Client: My target is the replicative helicase inhibitor G39P N-terminal domain-containing protein from Phascolarctobacterium, possibly just one domain of it: MERPYVFMQRALVTFKAAGLHSPLAGPSQEEFWLQLWVERYGALEASLFTGCVKKLAGERYFPRLHDMDEAVQDAQKRLLLARRRTQEHRADCHEPDLFDQANSKRRVRELIEHLEKKFTLAAGQ

My starting binder is a nanobody, numbered sequentially along its chain: EVKLVESGGGLVQPGGSLRLSCAASGSLSSLGLMGWYRQTPGKQRDLVADILSSGSTSYGDSVKGRFTISRDNTKNTVYLQMNSLKPEDTAVYYCYGMDRDVDEYWGQGTQVTVSS

The two are predicted to dock like this:
């Protein structure tokens, strides 16, 4: 698994390759930006991070922290809503067998716990 | 509004030393990158040295080994110790900072003159 610093370097390259005008005039400014992004986003799950970077690369301007914060919050919200829809689908489509219902609740609790750990580390900063 | 306040410039003989100071004033104290650039008439500003709040430093090639940058994070202040000064170090020295929103800040400049 790649280190968070490598992900942030890849993000910077992605924004430049997308033609977004970088405000980072030299190596020290880029190093500072990389440290900011590691501190704030380094704990994000890799696919969520990469998806947010790709979305922002399609925008008009080089992203500020608040642009990425909003993208992350939107992605996290979509994950939570998708989990609720899956949970509702299972409850509707499956006749409640006591075994099935208990098993479904356990699996949902495990998924929620997993996602909360990933997002709590990112959001806590 | 953040303002950078410089001090310590002046006239010194070759081989001498000077220490520049720069403090961020106002309510914003979290400049994560601070440093110094210098400019001679008719030329672009060149990096002299900078330092991140983490302590990571960078130096221009012409000043390595002679100049030392440091910072006091509790005072949001950056220092430049300039030793073994040469006539080619004569320039206006500008304090520089970048905040967490990647906005740049510049001081008014202080003259350093190295002359016999």
């Amino acid at each position: 698994m790649e280190r968070p610093y490598v992900f942030m370097q890849r993000a910077l390259v992605t924004f430049k390759a997308a033609g977004l005008h970088s405000p980072l005039a030299g190596p020290s400014q880029e190093e500072f930006w990389l440290q900011l992004w590691v501190e704030r986003y380094g704990a994000l799950e890799a696919s969520l991070f990469t998806g947010c970077v790709k979305k922002l690369a399609g925008e008009r301007y080089f992203p500020r922290l608040h642009d990425m914060d909003e993208a992350v919050q939107d992605a996290q919200k979509r994950l939570l809503l998708a989990r609720r829809r899956t949970q509702e689908h299972r409850a509707d489509c499956h006749e409640p067998d006591l075994f099935d219902q208990a098993n479904s609740k356990r699996r949902v609790r495990e998924l929620i716990e997993h996602l909360e750990k990933k997002f709590t580390l990112a959001a806590g900063q | 509004e953040v303002k950078l306040v410089e001090s310590g410039g002046g006239l010194v003989q070759p081989g001498g030393s000077l220490r520049l100071s720069c403090a961020a004033s106002g309510s914003l104290s979290s400049l994560g990158l601070m440093g110094w650039y210098r400019q001679t008439p008719g030329k672009q500003r060149d990096l002299v040295a900078d330092i991140l709040s983490s302590g990571s430093t960078s130096y221009g090639d012409s000043v390595k080994g002679r100049f030392t940058i440091s910072r006091d994070n509790t005072k949001n202040t950056v220092y430049l110790q300039m030793n073994s000064l040469k006539p080619e170090d004569t320039a206006v020295y500008y304090c520089y900072g970048m905040d967490r929103d990647v906005d740049e800040y510049w001081g008014q400049g202080t003259q350093v003159t190295v002359s016999s």

How does it sit?

Consultant: Every structure and effect here is a prediction, with no binding measurements behind it. The nanobody's Leu33, Leu52 and Met98 gather around Phe32 on a target helix. Its Asp50 hydrogen-bonds to the target's Ser28, and its Tyr37 and Tyr96 to Gln29. In CDR3, Arg100 forms a salt bridge with the target's Glu39, while Asp101 and Asp103 engage the target's Arg64.

Client: If I introduce p.Leu52Tyr into the nanobody, does binding go down?

Consultant: Yes, predicted binding drops sharply. Leu52, in CDR2, rests against the target's Glu31 and Phe32, and the mutant has no reliable pose. Tyrosine's rigid ring may be too large there.

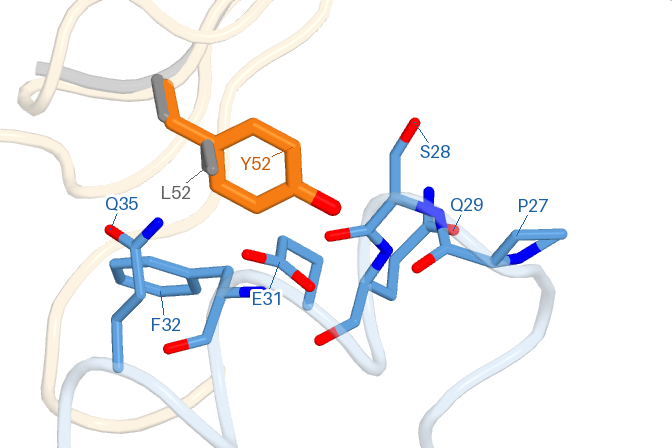
p.Leu52Tyr overlaid on the earlier pose near the target's Glu31 and Phe32, with the old side chain gray, the new one orange and target residues blue. Each close-up shows one of several predicted models, with close polar atoms joined by dashes; the text counts only contacts that most of the models share.

Client: Does p.Ser58Asn leave binding intact?

Consultant: Yes, and it is predicted to improve it. Ser58, in CDR2, only grazes the target's Ser28, whereas asparagine hydrogen-bonds to it, presumably thanks to its longer reach. This mutant becomes the incumbent, the design that further changes build on and are judged against.

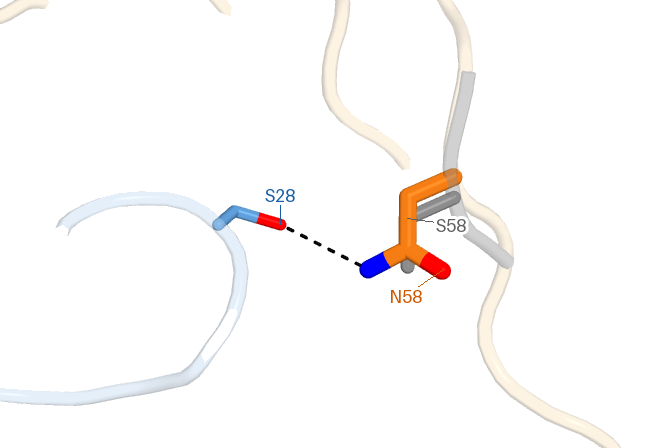
p.Ser58Asn beside the target's Ser28.

Client: What is the expected outcome of p.Tyr96Ser against the incumbent?

Consultant: Likely much weaker binding. Tyr96, at the base of CDR3, both hydrogen-bonds to the target's Gln29 and lies against it. With serine, no dependable pose emerges. It keeps a hydroxyl, but probably cannot deliver it across the distance the ring spans.

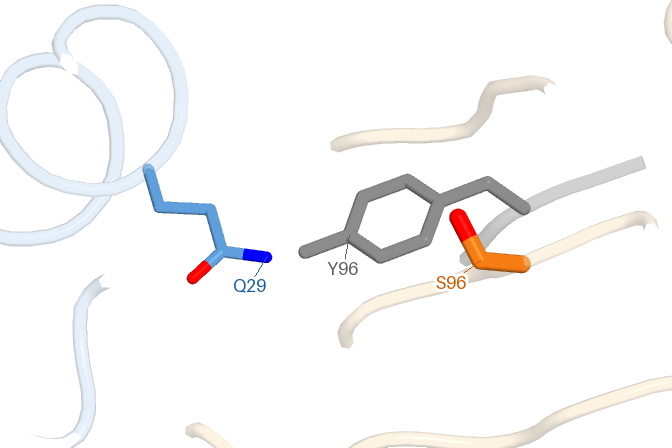
p.Tyr96Ser beside the target's Gln29.

Client: If I make p.Gly32Met, does binding fall?

Consultant: Yes, steeply, in the prediction. The binder's Gly32, in CDR1, just brushes the target's Phe32, and methionine leaves the pose uncertain. There may be no room for a side chain, or the loop may need glycine's backbone freedom.

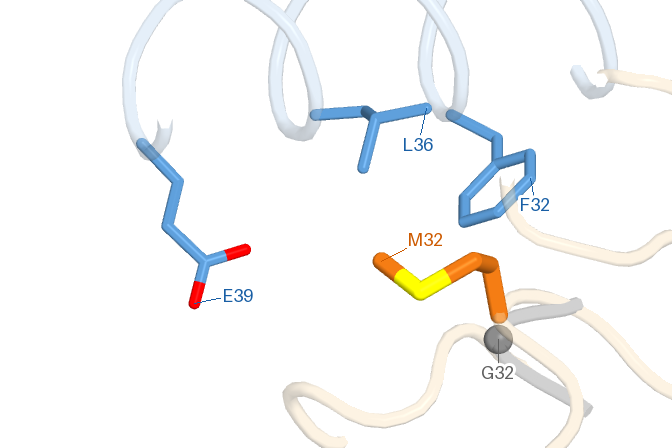
p.Gly32Met overlaid on the earlier pose near the target's Phe32, Leu36 and Glu39.

Client: Does p.Asn58Gln preserve binding?

Consultant: No, it is predicted to impair it. Both amides hydrogen-bond to the target's Ser28, so the contacts don't explain the difference. Glutamine's extra flexibility might make the bond costlier to form. Asn58 stays.

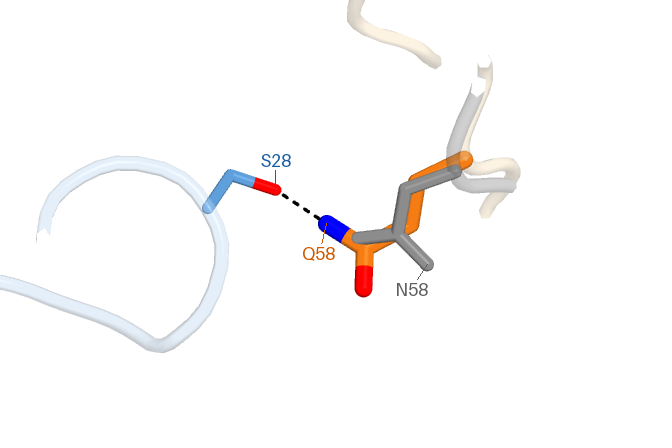
p.Asn58Gln next to the target's Ser28.

Client: How should p.Arg100Tyr compare with the incumbent?

Consultant: Binding is likely to be far poorer. Arg100 lies on the target's Leu36 and pairs with Glu39, though it also sits near the like-charged Arg40. The tyrosine mutant cannot be placed with confidence. Perhaps this charged patch accepts a flexible chain more readily than a broad ring.

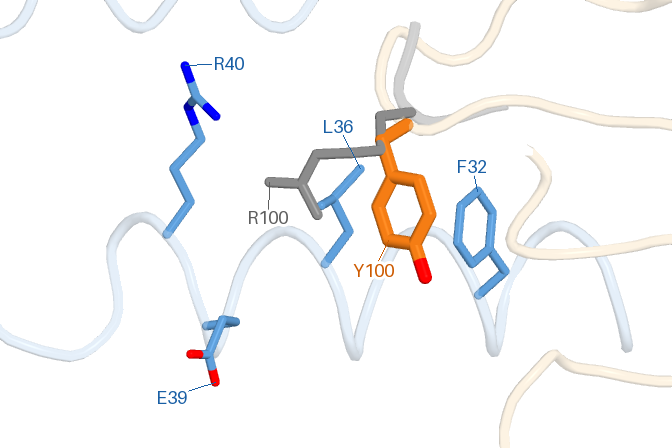
p.Arg100Tyr among the target's Phe32, Leu36, Glu39 and Arg40.

Client: If I try p.Leu33Phe, does binding go down?

Consultant: Yes, the predicted loss is large. Leu33, in CDR1, nestles against the target's Ser28, Gln29 and Phe32, and phenylalanine gives no trustworthy pose. Both are hydrophobic, so size or shape is the likely problem.

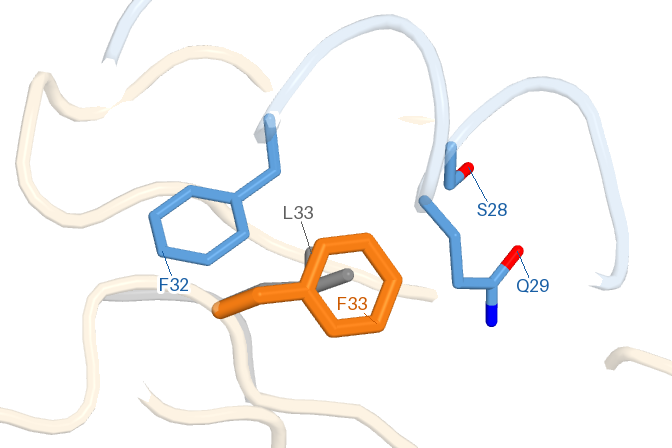
p.Leu33Phe overlaid on the earlier pose by the target's Ser28, Gln29 and Phe32.

Client: Does p.Leu52Ser leave binding intact?

Consultant: No, modelled binding weakens, and the pose becomes uncertain. Serine probably cannot cover the target's Glu31 and Phe32 as leucine does. Taken with the tyrosine mutant, this suggests that position 52 prefers a medium-sized, nonpolar side chain.

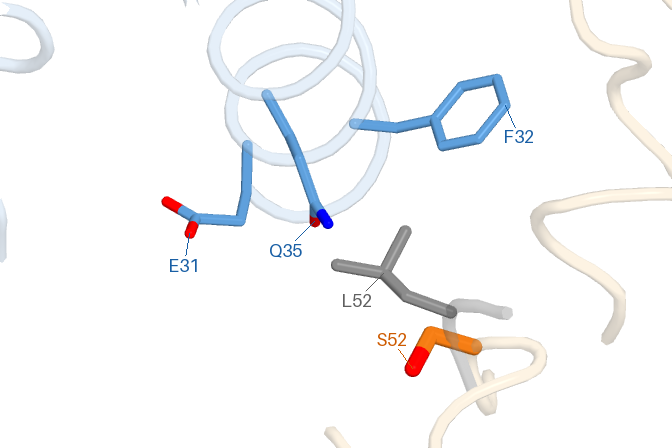
p.Leu52Ser near the target's Glu31, Phe32 and Gln35.

Client: What do you expect from p.Ser54Asp together with p.Val102Leu?

Consultant: Likely better binding than the incumbent's. Asp54, in CDR2, only skims the target's Gln35, as serine did. In CDR3, Val102 meets just the target's Pro23, but leucine also reaches Leu24, Phe32, Trp33, Phe62 and Arg64. The binder's Asp103 loses its salt bridge to Arg64. Filling that largely hydrophobic pocket is a plausible source of the gain, though the two changes aren't separated here. Both carry forward in the new incumbent.

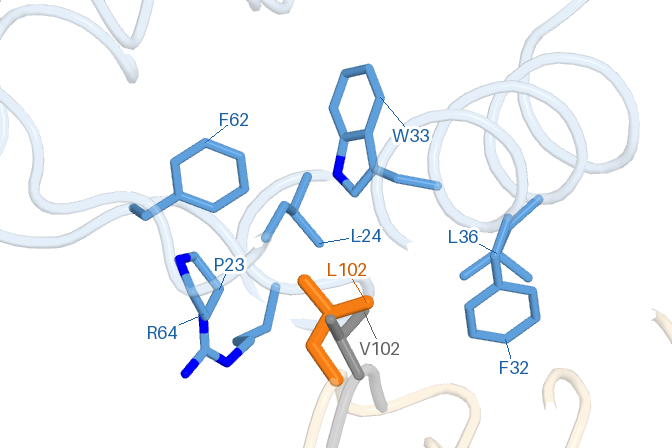
p.Val102Leu among the target's Pro23, Leu24, Phe32, Trp33, Phe62 and Arg64.

Client: If I combine p.Gly32Leu and p.Asp50Asn, does binding drop?

Consultant: Yes, it is predicted to drop a long way. In the incumbent, Gly32 lightly touches the target's Phe32 and Asp50, in CDR2, hydrogen-bonds to the target's Ser28. The mutant has no convincing pose. The methionine result casts suspicion on leucine at 32, but losing the charge at 50 could also matter.

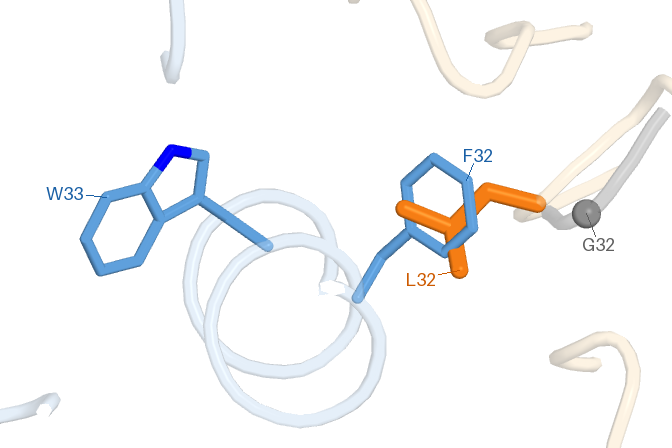
p.Gly32Leu overlaid on the earlier pose beside the target's Phe32 and Trp33.

Client: Does binding survive p.Arg100Glu?

Consultant: Yes, and the prediction is that it improves. Glutamate keeps the contact with the target's Leu36, gives up the salt bridge to Glu39, and no longer puts a positive charge near Arg40. No new salt bridge appears, so relief of repulsion may be the benefit. Tyrosine removes that charge too and fares badly, so shape or the negative charge presumably counts as well. The incumbent now carries Glu100.

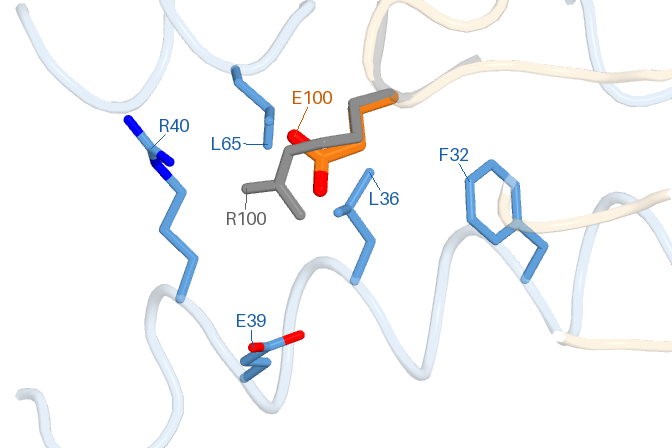
p.Arg100Glu near the target's Leu36, Glu39, Arg40 and Leu65.

Client: What is the expected outcome of p.Glu100Tyr with p.Leu102Val?

Consultant: Likely far weaker binding than the incumbent's. Glu100 rests on the target's Leu36, and Leu102 fills the pocket by the target's Trp33 and Phe62. With both replaced, the pose is unresolved. Tyrosine at 100 has already proved damaging alone, and valine has less reach, so either or both may be responsible.

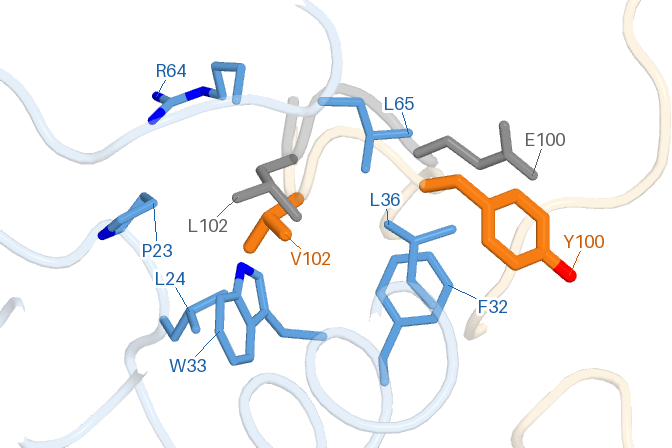
p.Glu100Tyr and p.Leu102Val overlaid on the earlier pose near the target's Pro23, Trp33, Leu36 and Arg64.

Client: If I introduce p.Leu102Gly, does binding go down?

Consultant: Yes, computed binding falls heavily. Leu102 contacts the target's Pro23, Leu24, Trp33, Phe62 and Arg64, while the glycine mutant finds no secure pose. This single change supports the side chain's importance: glycine would leave the pocket empty and may loosen CDR3.

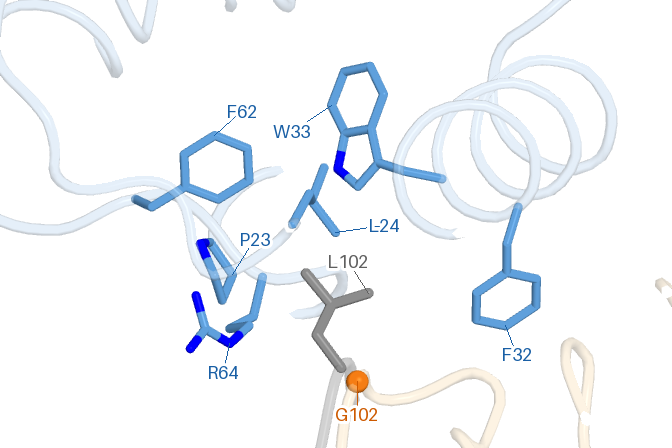
p.Leu102Gly overlaid on the earlier pose by the target's Pro23, Leu24, Trp33, Phe62 and Arg64.

Client: Does p.Leu33Ser leave binding intact?

Consultant: No, it is predicted to impair it severely, leaving no credible pose. A small, polar serine would give up much of leucine's packing against the target's Ser28, Gln29 and Phe32. Since phenylalanine also does poorly, the position seems to need a close fit in size.

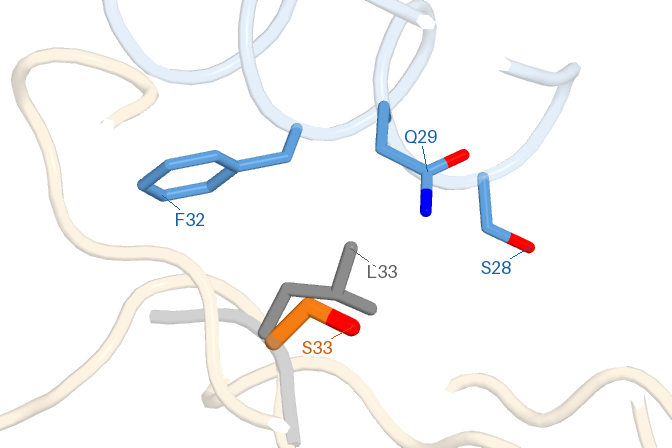
p.Leu33Ser overlaid on the earlier pose near the target's Ser28, Gln29 and Phe32.

Client: How should p.Tyr96Ser plus p.Met98Asn compare with the incumbent?

Consultant: Binding is likely to be much worse. Tyr96 hydrogen-bonds to the target's Gln29, and Met98, also in CDR3, lies across the target's Leu24, Gln29 and Phe32. The mutant's placement is unreliable. Asparagine looks ill suited to that mostly nonpolar surface, but serine at 96 is very harmful alone, so the effect at 98 can't be singled out.

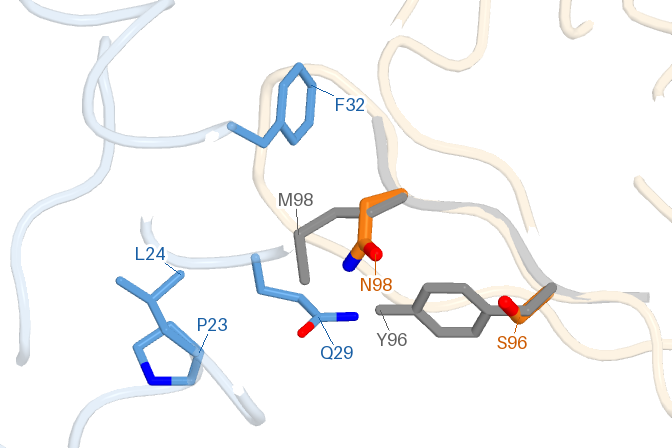
p.Tyr96Ser and p.Met98Asn near the target's Pro23, Leu24, Gln29 and Phe32.

Client: If I pair p.Leu102Val with p.Asp103Asn, does binding fall?

Consultant: Yes, by a wide margin in the prediction. Valine keeps only the target's Pro23 from leucine's set of contacts, and the binder's Asp101 loses its backbone hydrogen bond to the target's Arg64. Neither aspartate nor asparagine at 103 touches the target consistently. That points toward the underfilled pocket, although the lost charge might contribute.

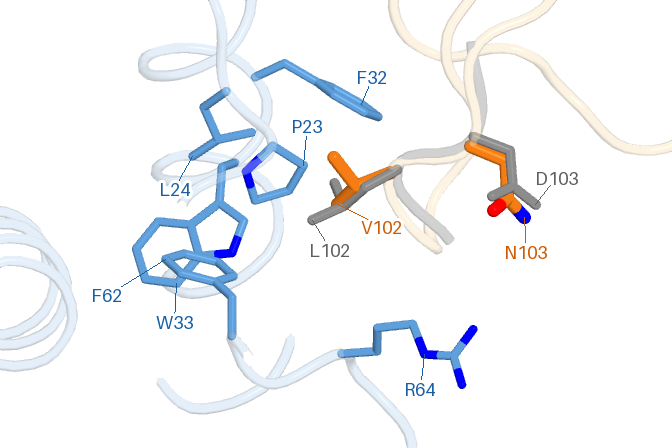
p.Leu102Val and p.Asp103Asn near the target's Pro23, Leu24, Trp33, Phe62 and Arg64.

Client: Does p.Gly32Trp preserve binding?

Consultant: No, predicted binding is greatly impaired, with no pose to rely on. Where glycine merely grazes the target's Phe32, tryptophan adds a bulky double ring. As with methionine and leucine, crowding or a distorted CDR1 could be the cause.

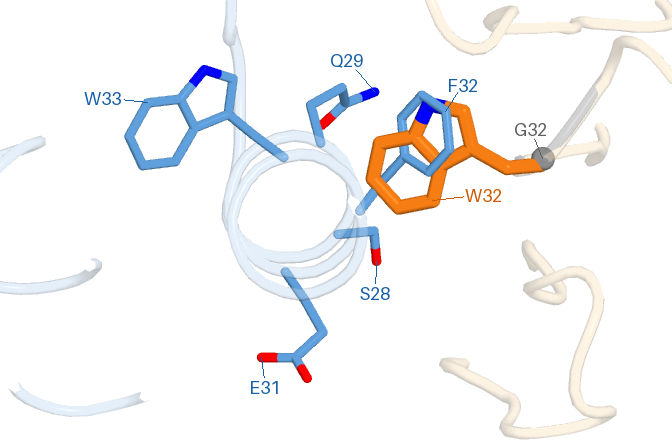
p.Gly32Trp overlaid on the earlier pose near the target's Gln29, Glu31, Phe32 and Trp33.

Client: What is the expected outcome of p.Asp54His?

Consultant: Binding is likely comparable to the incumbent's. In that design Asp54 now hydrogen-bonds to the target's Gln35, and histidine does the same. A polar partner seems sufficient, with no need for a negative charge. Asp54 stays.

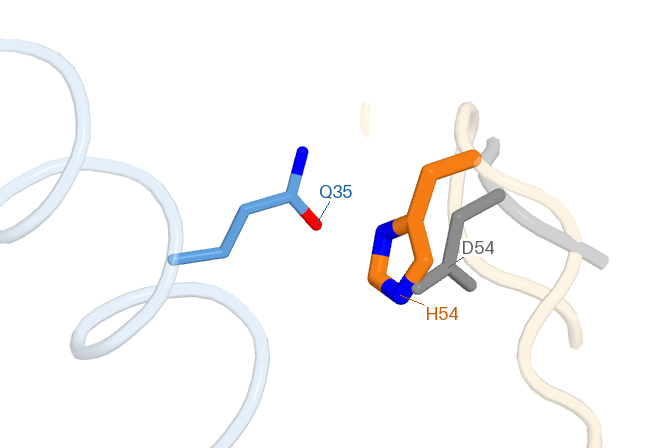
p.Asp54His beside the target's Gln35.

Client: Which design comes out best overall?

Consultant: The one carrying p.Ser54Asp, p.Ser58Asn, p.Arg100Glu and p.Val102Leu. It is predicted to bind far better than the start, though its modelled interface is only moderately certain.

Its sequence is: EVKLVESGGGLVQPGGSLRLSCAASGSLSSLGLMGWYRQTPGKQRDLVADILSDGSTNYGDSVKGRFTISRDNTKNTVYLQMNSLKPEDTAVYYCYGMDEDLDEYWGQGTQVTVSS

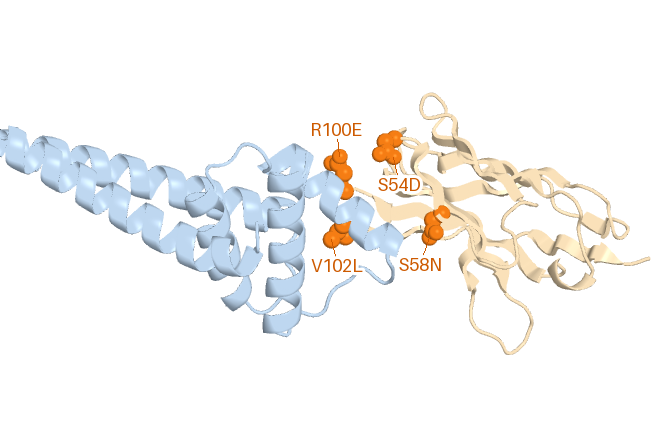
The whole final complex, with the target pale blue, the binder pale orange and the side chains that differ from the start as orange spheres.

Client: So what does this target want from a binder?

Consultant: The predictions favor well-fitted hydrophobic side chains: Leu33 and Leu52 against the target's Phe32, and Leu102 in the pocket lined by the target's Pro23, Leu24, Trp33 and Phe62. The binder's Met98 adds packing, but is never changed alone.

They also favor polar groups of the right length: Tyr96 for the target's Gln29, and Asn58, rather than serine or glutamine, for its Ser28. The binder's Tyr37 and Asp50 join those hydrogen bonds, and the backbone of Asp101 holds the target's Arg64, though none of these is probed individually. Position 54 takes aspartate or histidine, and position 100, near the target's Arg40, does best with glutamate.

They argue against large side chains in place of the binder's Gly32, against the aromatic rings tried at 33, 52 and 100, and against shrinking the side chains at 33, 52, 96 or 102.